Interviewer: The target is a virion structural protein from Iapetusvirus.

Target sequence: MSTRKELDQLYSNVRSAVAERGWVPIEVRDPKNGANNFIYTVGLTTLKLPEVVLTGASALSQSSRYLKDFIDALVNGAPFELDVPFTFKVVDSRSDNHNRSSLRRCMLRTLTPESIKEKAYFAVNQKVCLPTHGLVQLILADDQNRLPTEKGYNATLVQPLI

Starting binder: SNIKFADDDDDGGKIIIISLPVRKRIIRQLFEYSGEFSAEFSEDDALEALIEFIAREAEAEESDDDIDEEELIEMAFLLIPARIFLALFSNQ

A model of the two together, with the target as the first chain:
């Protein structure tokens, strides 16, 4: 089977998922080093929203839930600010009385283009996704409400900054 | 499996799961789009060439605002992993 056919089939599946829901999360898993795992969205730029990435090994399954709930809120018109910490409530829908909910401090972190190559990528996305650069990172606080960008962040909760 | 299309039991939405070997294959296939791919090119060189190709495409279309939705989807699907891969591995 040709490599081109495999890519075409994968892309066709991505297009179908975007057409069905408006966006699709894609998980990339490194079986050898979970710190290299990440989730990103495809389709949000067609809705005038930035694509969102979330990194980290130990938070990936829980991070997937936070990401999906957060993106659903954005698609439904929730306001957002970039580079400003905020609190987001994730309600565990499997709890009968919703007594399992969590408030999580988080932030949409903009990516600084540090090369001509990155600047060109962001310039293309800026044509369709204002006021952002077309891609932002959702970062989540640790158990002491510290973000990975803040002093004292619990480094055992690996969340690489991209 | 290298690629999975799964329903998320929590919200009923679709999710696509890609393994590391598929991520590397996607990067190599993007090199085929930009021209000849050589076995002696490293993965880091492949990422830089891909980003340079996209930069040329963006500059060529700077005065033209007609990017359709299918192209945006393709750009996000193919380019975001390359940007993330560069960020995660370029310091090593």
């Amino acid at each position: 089977m040709s490599t081109r056919k495999e890519l075409d089939q994968l892309y066709s599946n991505v297009r179908s998922a975007v057409a069905e829901r408006g966006w699709v999360p894609i998980e990339v898993r490194d079986p050898k080093n979970g710190a290299n795992n990440f989730i990103y969205t495809v389709g949000l730029t067609t809705l005038k929203l930035p694509e969102v990435v979330l990194t980290g090994a130990s938070a990936l399954s829980q991070s997937s839930r936070y990401l999906k709930d957060f993106i659903d809120a954005l698609v439904n018109g929730a306001p957002f600010e970039l580079d400003v910490p905020f609190t987001f409530k994730v309600v565990d829908s499997r709890s009968d009385n919703h007594n399992r909910s969590s408030l999580r401090r988080c932030m949409l972190r903009t990516l600084t283009p540090e090369s001509i190559k990155e600047k060109a990528y962001f310039a293309v996305n800026q044509k369709v996704c204002l006021p952002t650069h077309g891609l932002v990172q959702l970062i989540l606080a640790d158990d002491q409400n510290r973000l990975p960008t803040e002093k004292g962040y619990n480094a055992t909760l690996v969340q690489p900054l991209i | 499996s290298n690629i999975k299309f799964a329903d998320d039991d929590d919200d009923g939405g679709k999710i696509i799961i890609i393994s590391l070997p598929v991520r590397k294959r996607i990067i190599r296939q993007l090199f085929e789009y930009s021209g000849e791919f050589s076995a002696e090119f490293s993965e880091d060189d492949a990422l830089e060439a891909l980003i340079e190709f996209i930069a040329r495409e963006a500059e060529a279309e700077e005065s033209d605002d007609d990017i359709d939705e299918e192209e945006l989807i393709e750009m996000a699907f193919l380019l975001i992993p390359a940007r993330i891969f560069l960020a995660l591995f370029s310091n090593q």

Designer: All structures and binding effects here are a model's predictions, presumably reasonable but not measured.

Interviewer: A candidate changes binder I to T at position 15 and I to L at position 80. True or false: it is predicted to bind less tightly than the starting design.

Designer: True. Strand residue I15 rests on target P25 and E27, and helix residue I80 on target Y40, E51 and L135. The candidate has no reliable placement, so I can't say which edit is responsible.

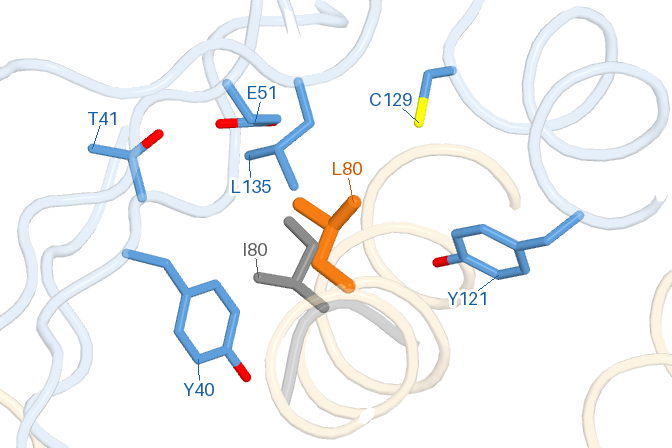
I to L at position 80 near target Y40, E51 and L135, with the old side chain gray, the new orange and target residues blue. These views use one predicted model apiece and draw its polar contacts as dashes; the text goes by what most predictions agree on, which may be fewer bonds.

Interviewer: Is L to F at position 72, in the third helix, expected to enhance or reduce affinity?

Designer: Neither. The ring keeps leucine's contact with target V128 and trades T46 for T45, so the extra bulk seems merely tolerated. The starting design stays.

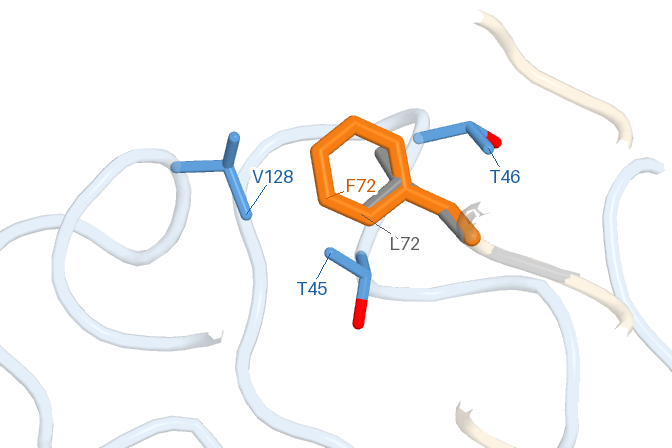
L to F at position 72 near target T45, T46 and V128.

Interviewer: Take I to V at position 18 with I to F at position 73. Which is predicted to bind more tightly, this or the running best?

Designer: The running best. Binder I18 touches target I26 and pairs its backbone with E27 and R29, while binder I73 sits against target V18 and V42. Resizing both may spoil the fit, but the new pose is too uncertain to tell.

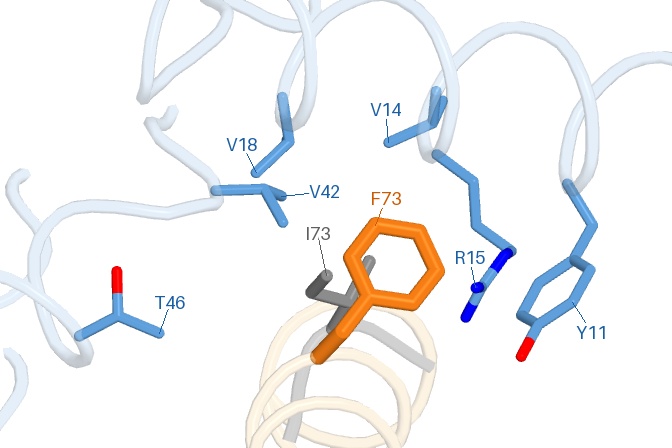
I to F at position 73 near target V18 and V42.

Interviewer: Does D to P at position 8, with L to V at position 79, improve predicted binding?

Designer: No, it's roughly neutral, and neither is kept. Proline gives up the first strand's salt bridge to target K68, while valine still reaches target Y121 from the third helix. Binder G12 gains a backbone hydrogen bond to target R21, perhaps compensating.

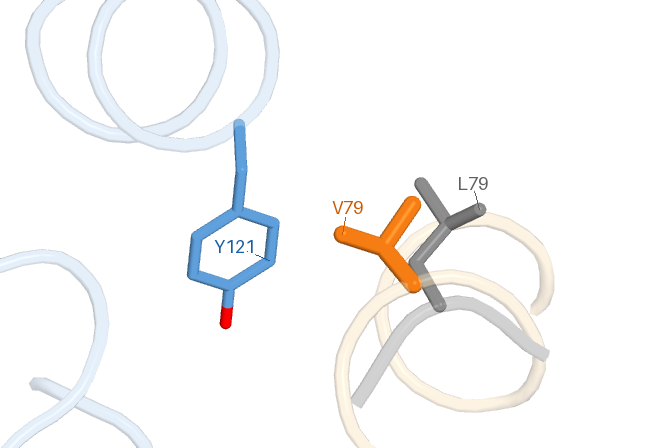
L to V at position 79 beside target Y121.

Interviewer: Would A to E at position 76, in that same helix, change predicted binding?

Designer: Yes, it strengthens it, making this the running best. Glutamate keeps alanine's contacts with target V42 and E51, and its greater reach adds hydrogen bonds to T45 and the backbone of G43. Those apparently outweigh having target E51's negative charge nearby.

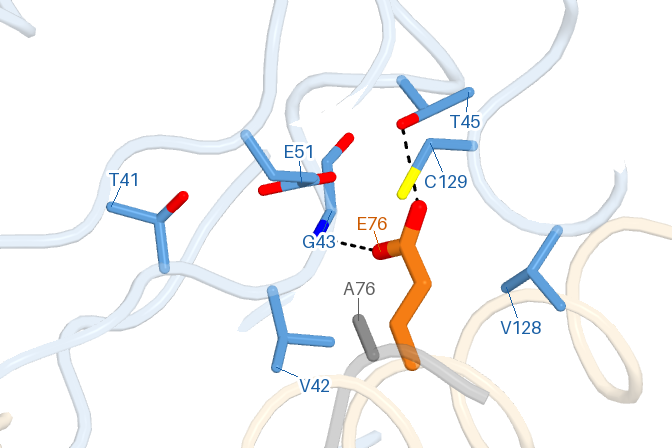
A to E at position 76 near target V42, G43, T45 and E51.

Interviewer: Try E to Q at position 76 and F to Q at position 77. True or false: predicted binding is weaker than for the running best.

Designer: True, far weaker, with no dependable pose. Binder F77 lies against target L10, V14 and I26, a greasy patch that probably suits glutamine poorly. The edit to E76, with its hydrogen bonds, could also contribute.

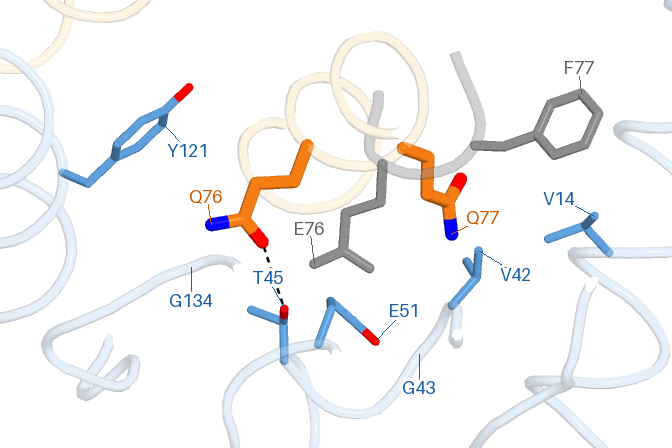
E to Q at position 76 and F to Q at position 77 near target V14, V42, G43 and T45.

Interviewer: Is I to V at position 16, with L to M at position 20, expected to raise or lower affinity?

Designer: Raise it, and both carry forward. Strand residue V16 loses target V14 and V24 but keeps I26, and loop residue M20 loses target V28 and D30. Their backbone hydrogen bonds to target P25, E27 and R29 survive. Meanwhile binder F5 and K14 reach target A17, and binder D10 forms a salt bridge with target K68, so the gain may come from resettling.

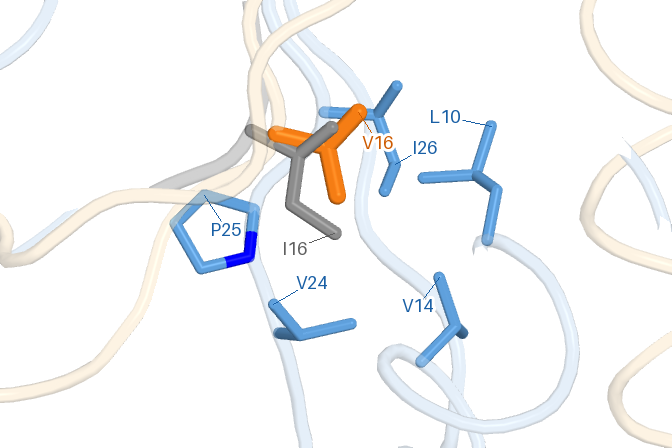
I to V at position 16 near target V14, V24, P25 and I26.

Interviewer: Compare the running best with E to D at position 32 plus I to F at position 73. Which is modelled as tighter?

Designer: The running best, by far. In the first helix, the shorter aspartate loses target L7. Binder F73 leaves target R15, V18 and V42 for Y11, and the pose shifts. Both candidates carrying F73 fare worse, suggesting a poor fit for the ring, though neither isolates it.

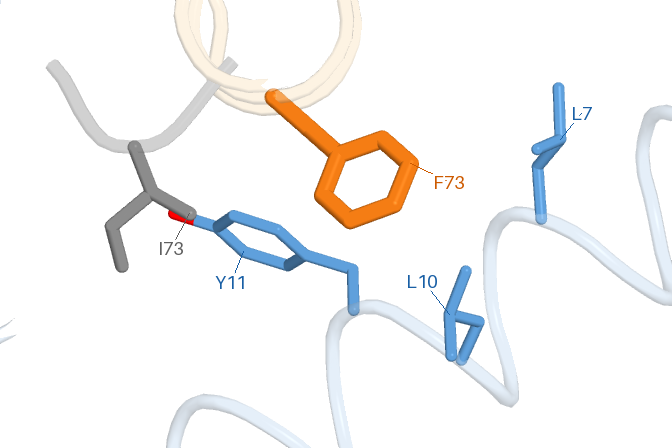
I to F at position 73 near target L7, L10 and Y11, with the old binder laid onto the new pose.

Interviewer: Does I to M at position 54, with E to M at position 62, help predicted binding?

Designer: No, it makes it worse. In the second helix, position 54 loses its faint contact with target V124, while M62 settles against target K127. Removing an acid near that lysine may cost something, but the contacts don't clearly explain the drop.

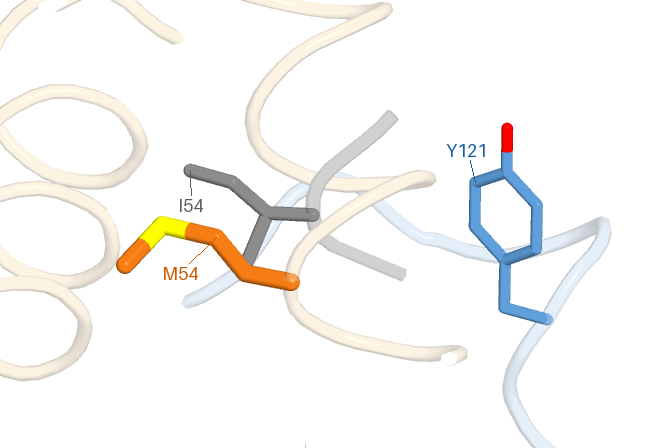
I to M at position 54 near target Y121.

Interviewer: Would I to A at position 73, with L to F at position 86, shift predicted binding?

Designer: Yes, it becomes much weaker. In the third helix, A73 loses target R15, V18 and V42, probably being too short, and F86 loses target K117, E118 and Y121. The binder moves, and either edit could be the cause.

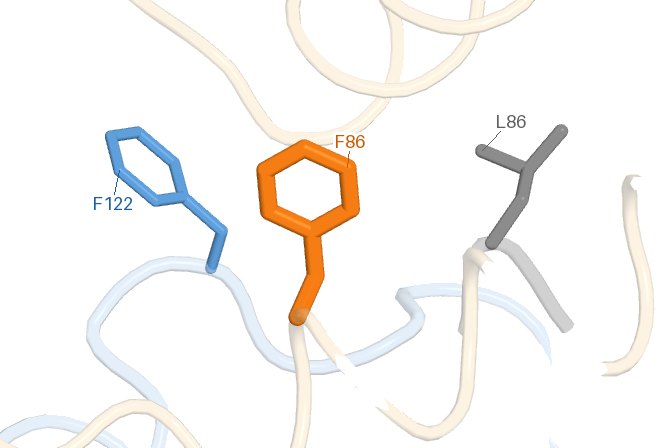
L to F at position 86 near target F122, with the old binder laid onto the new pose.

Interviewer: True or false: E to Y at position 48, in the second helix, weakens predicted binding.

Designer: False; it's roughly equal, so the running best stays. Tyrosine still leans on target K117 without glutamate's salt bridge, suggesting that this charge pair is dispensable.

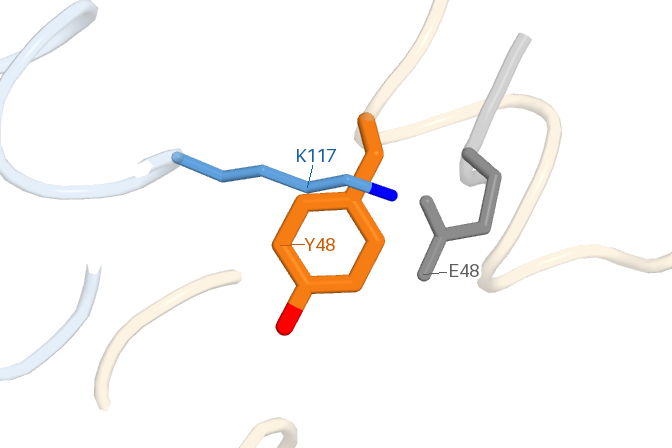
E to Y at position 48 beside target K117.

Interviewer: Is R to D at position 23, with F to Y at position 85, expected to enhance or reduce affinity?

Designer: Enhance it, and both are kept. Neither loop position 23 nor helix position 85 steadily touches the target, before or after. Binder V22 gains target D30 and binder Y33 gains target L7, while binder L88 loses target N36 and F38. Any benefit looks indirect.

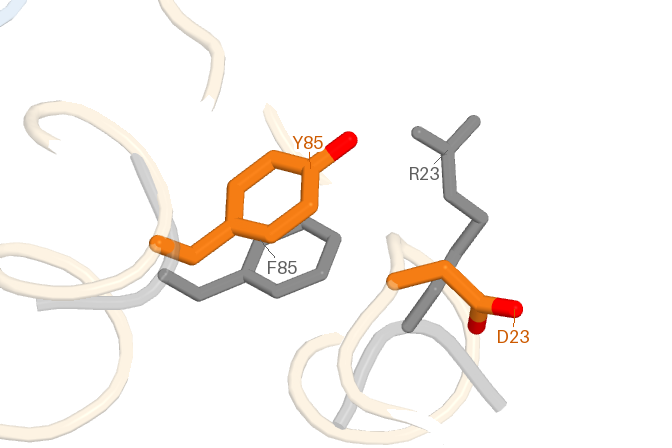
F to Y at position 85 and R to D at position 23, with no target residue close enough to draw.

Interviewer: Which is predicted to bind more tightly, the running best or F to V at position 5 with F to Q at position 77?

Designer: The running best, by a wide margin. Strand residue V5 keeps target N13 but loses A17. Binder Q77 retains the backbone hydrogen bond to target Y40 and touches Y11 and V42, but loses L10 and I26. Both candidates with Q77 fall sharply, which points to lost hydrophobic packing, although each has another edit.

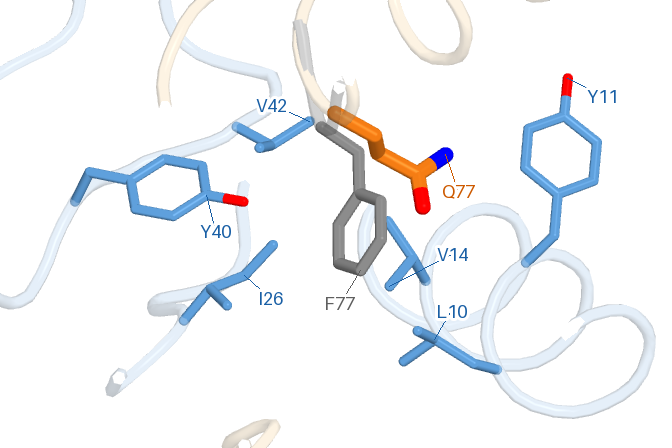
F to Q at position 77 near target L10, Y11, I26, Y40 and V42.

Interviewer: Does D to L at position 7, with E to Q at position 70, improve predicted binding?

Designer: No, it makes it far worse. Strand position 7 has no steady target contact either way. Helix residue Q70 still touches target R15 and adds a backbone hydrogen bond to Y11. Losing negative charge beside the arginine may matter, as may binder F5 leaving target A17 and binder L79 leaving target Y121, but the size of the drop is unexplained.

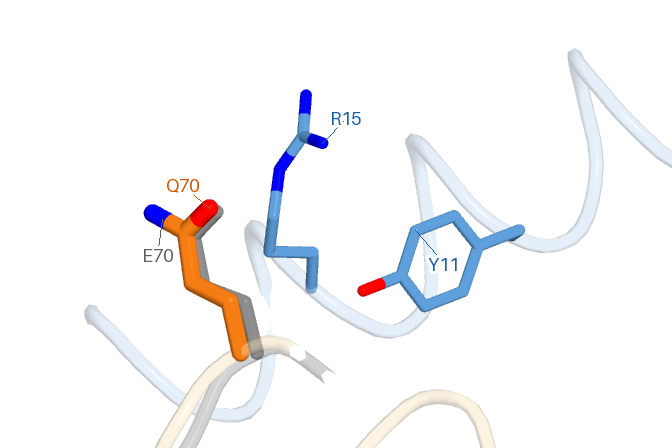
E to Q at position 70 near target Y11 and R15.

Interviewer: Would I to T at position 15, with A to E at position 60, make a predicted difference?

Designer: Yes, binding is weaker. Threonine keeps target P25 and E27 and adds a hydrogen bond to K68, while binder D10 switches its salt bridge from that lysine to target R65. Position 60, in the second helix, makes no steady contact. Both T15 candidates lose ground, so isoleucine may suit this strand better, though neither tests it alone.

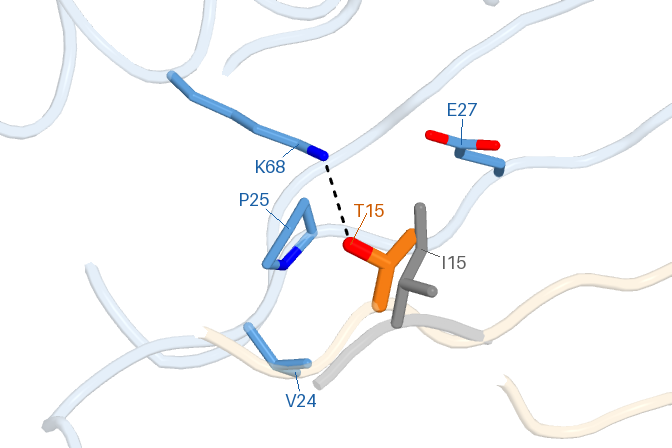
I to T at position 15 near target P25, E27 and K68.

Interviewer: True or false: I to L at position 26, with L to I at position 72, weakens predicted binding.

Designer: False; it strengthens it, and both carry forward. In the first helix, binder L26 only grazes target V28 and F38, where isoleucine sat against V28. Binder I72 meets target T45, as leucine did. These contacts don't account for the gain.

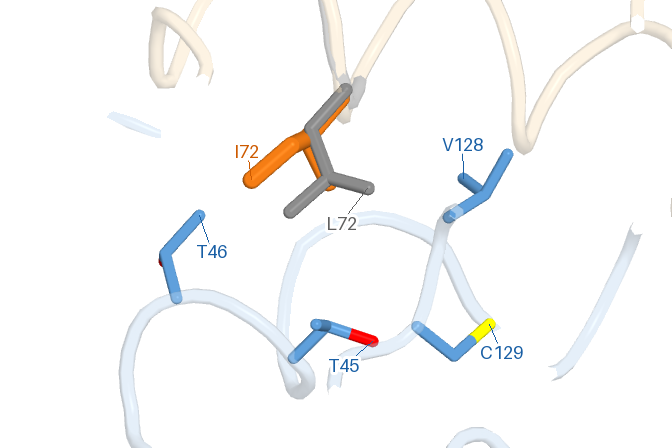
L to I at position 72 near target T45, T46 and V128.

Interviewer: Which design is best overall?

Designer: That last candidate, predicted to bind far better than the start, with a confidently modelled interface. It carries V16, M20, D23, L26, I72, E76 and Y85.

Final binder: SNIKFADDDDDGGKIVIISMPVDKRLIRQLFEYSGEFSAEFSEDDALEALIEFIAREAEAEESDDDIDEEEIIEMEFLLIPARIYLALFSNQ

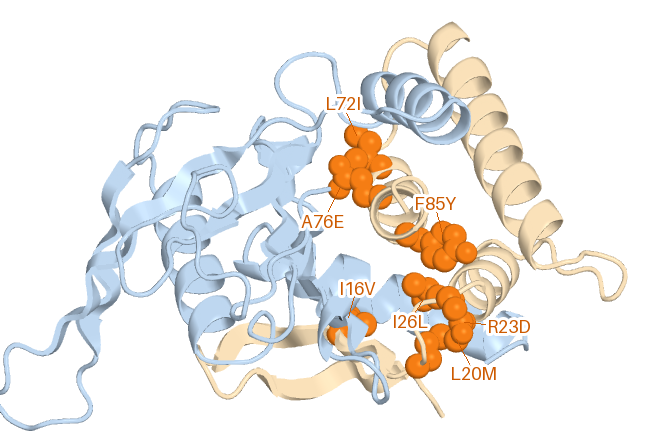
The final complex, target pale blue and binder pale orange, with side chains that differ from the start as orange spheres.

Interviewer: What does this target want from a binder?

Designer: The predictions favor a strand paired with target P25, E27 and R29 through the backbone of binder positions 16, 18 and 20, plus a helix presenting hydrophobic side chains. That means isoleucine at 73 for target V18 and V42, phenylalanine at 77 for target L10, V14 and I26, and isoleucine at 80 for target Y40 and L135. Glutamate at 76, hydrogen-bonding to target G43 and T45, is the one gain traceable to a single edit. Binder E70 facing target R15 looks worth keeping, while positions 48 and 72 tolerate aromatic rings.

On the evidence of paired edits only, the predictions argue against glutamine at 70 or 77, alanine or phenylalanine at 73, and threonine at 15.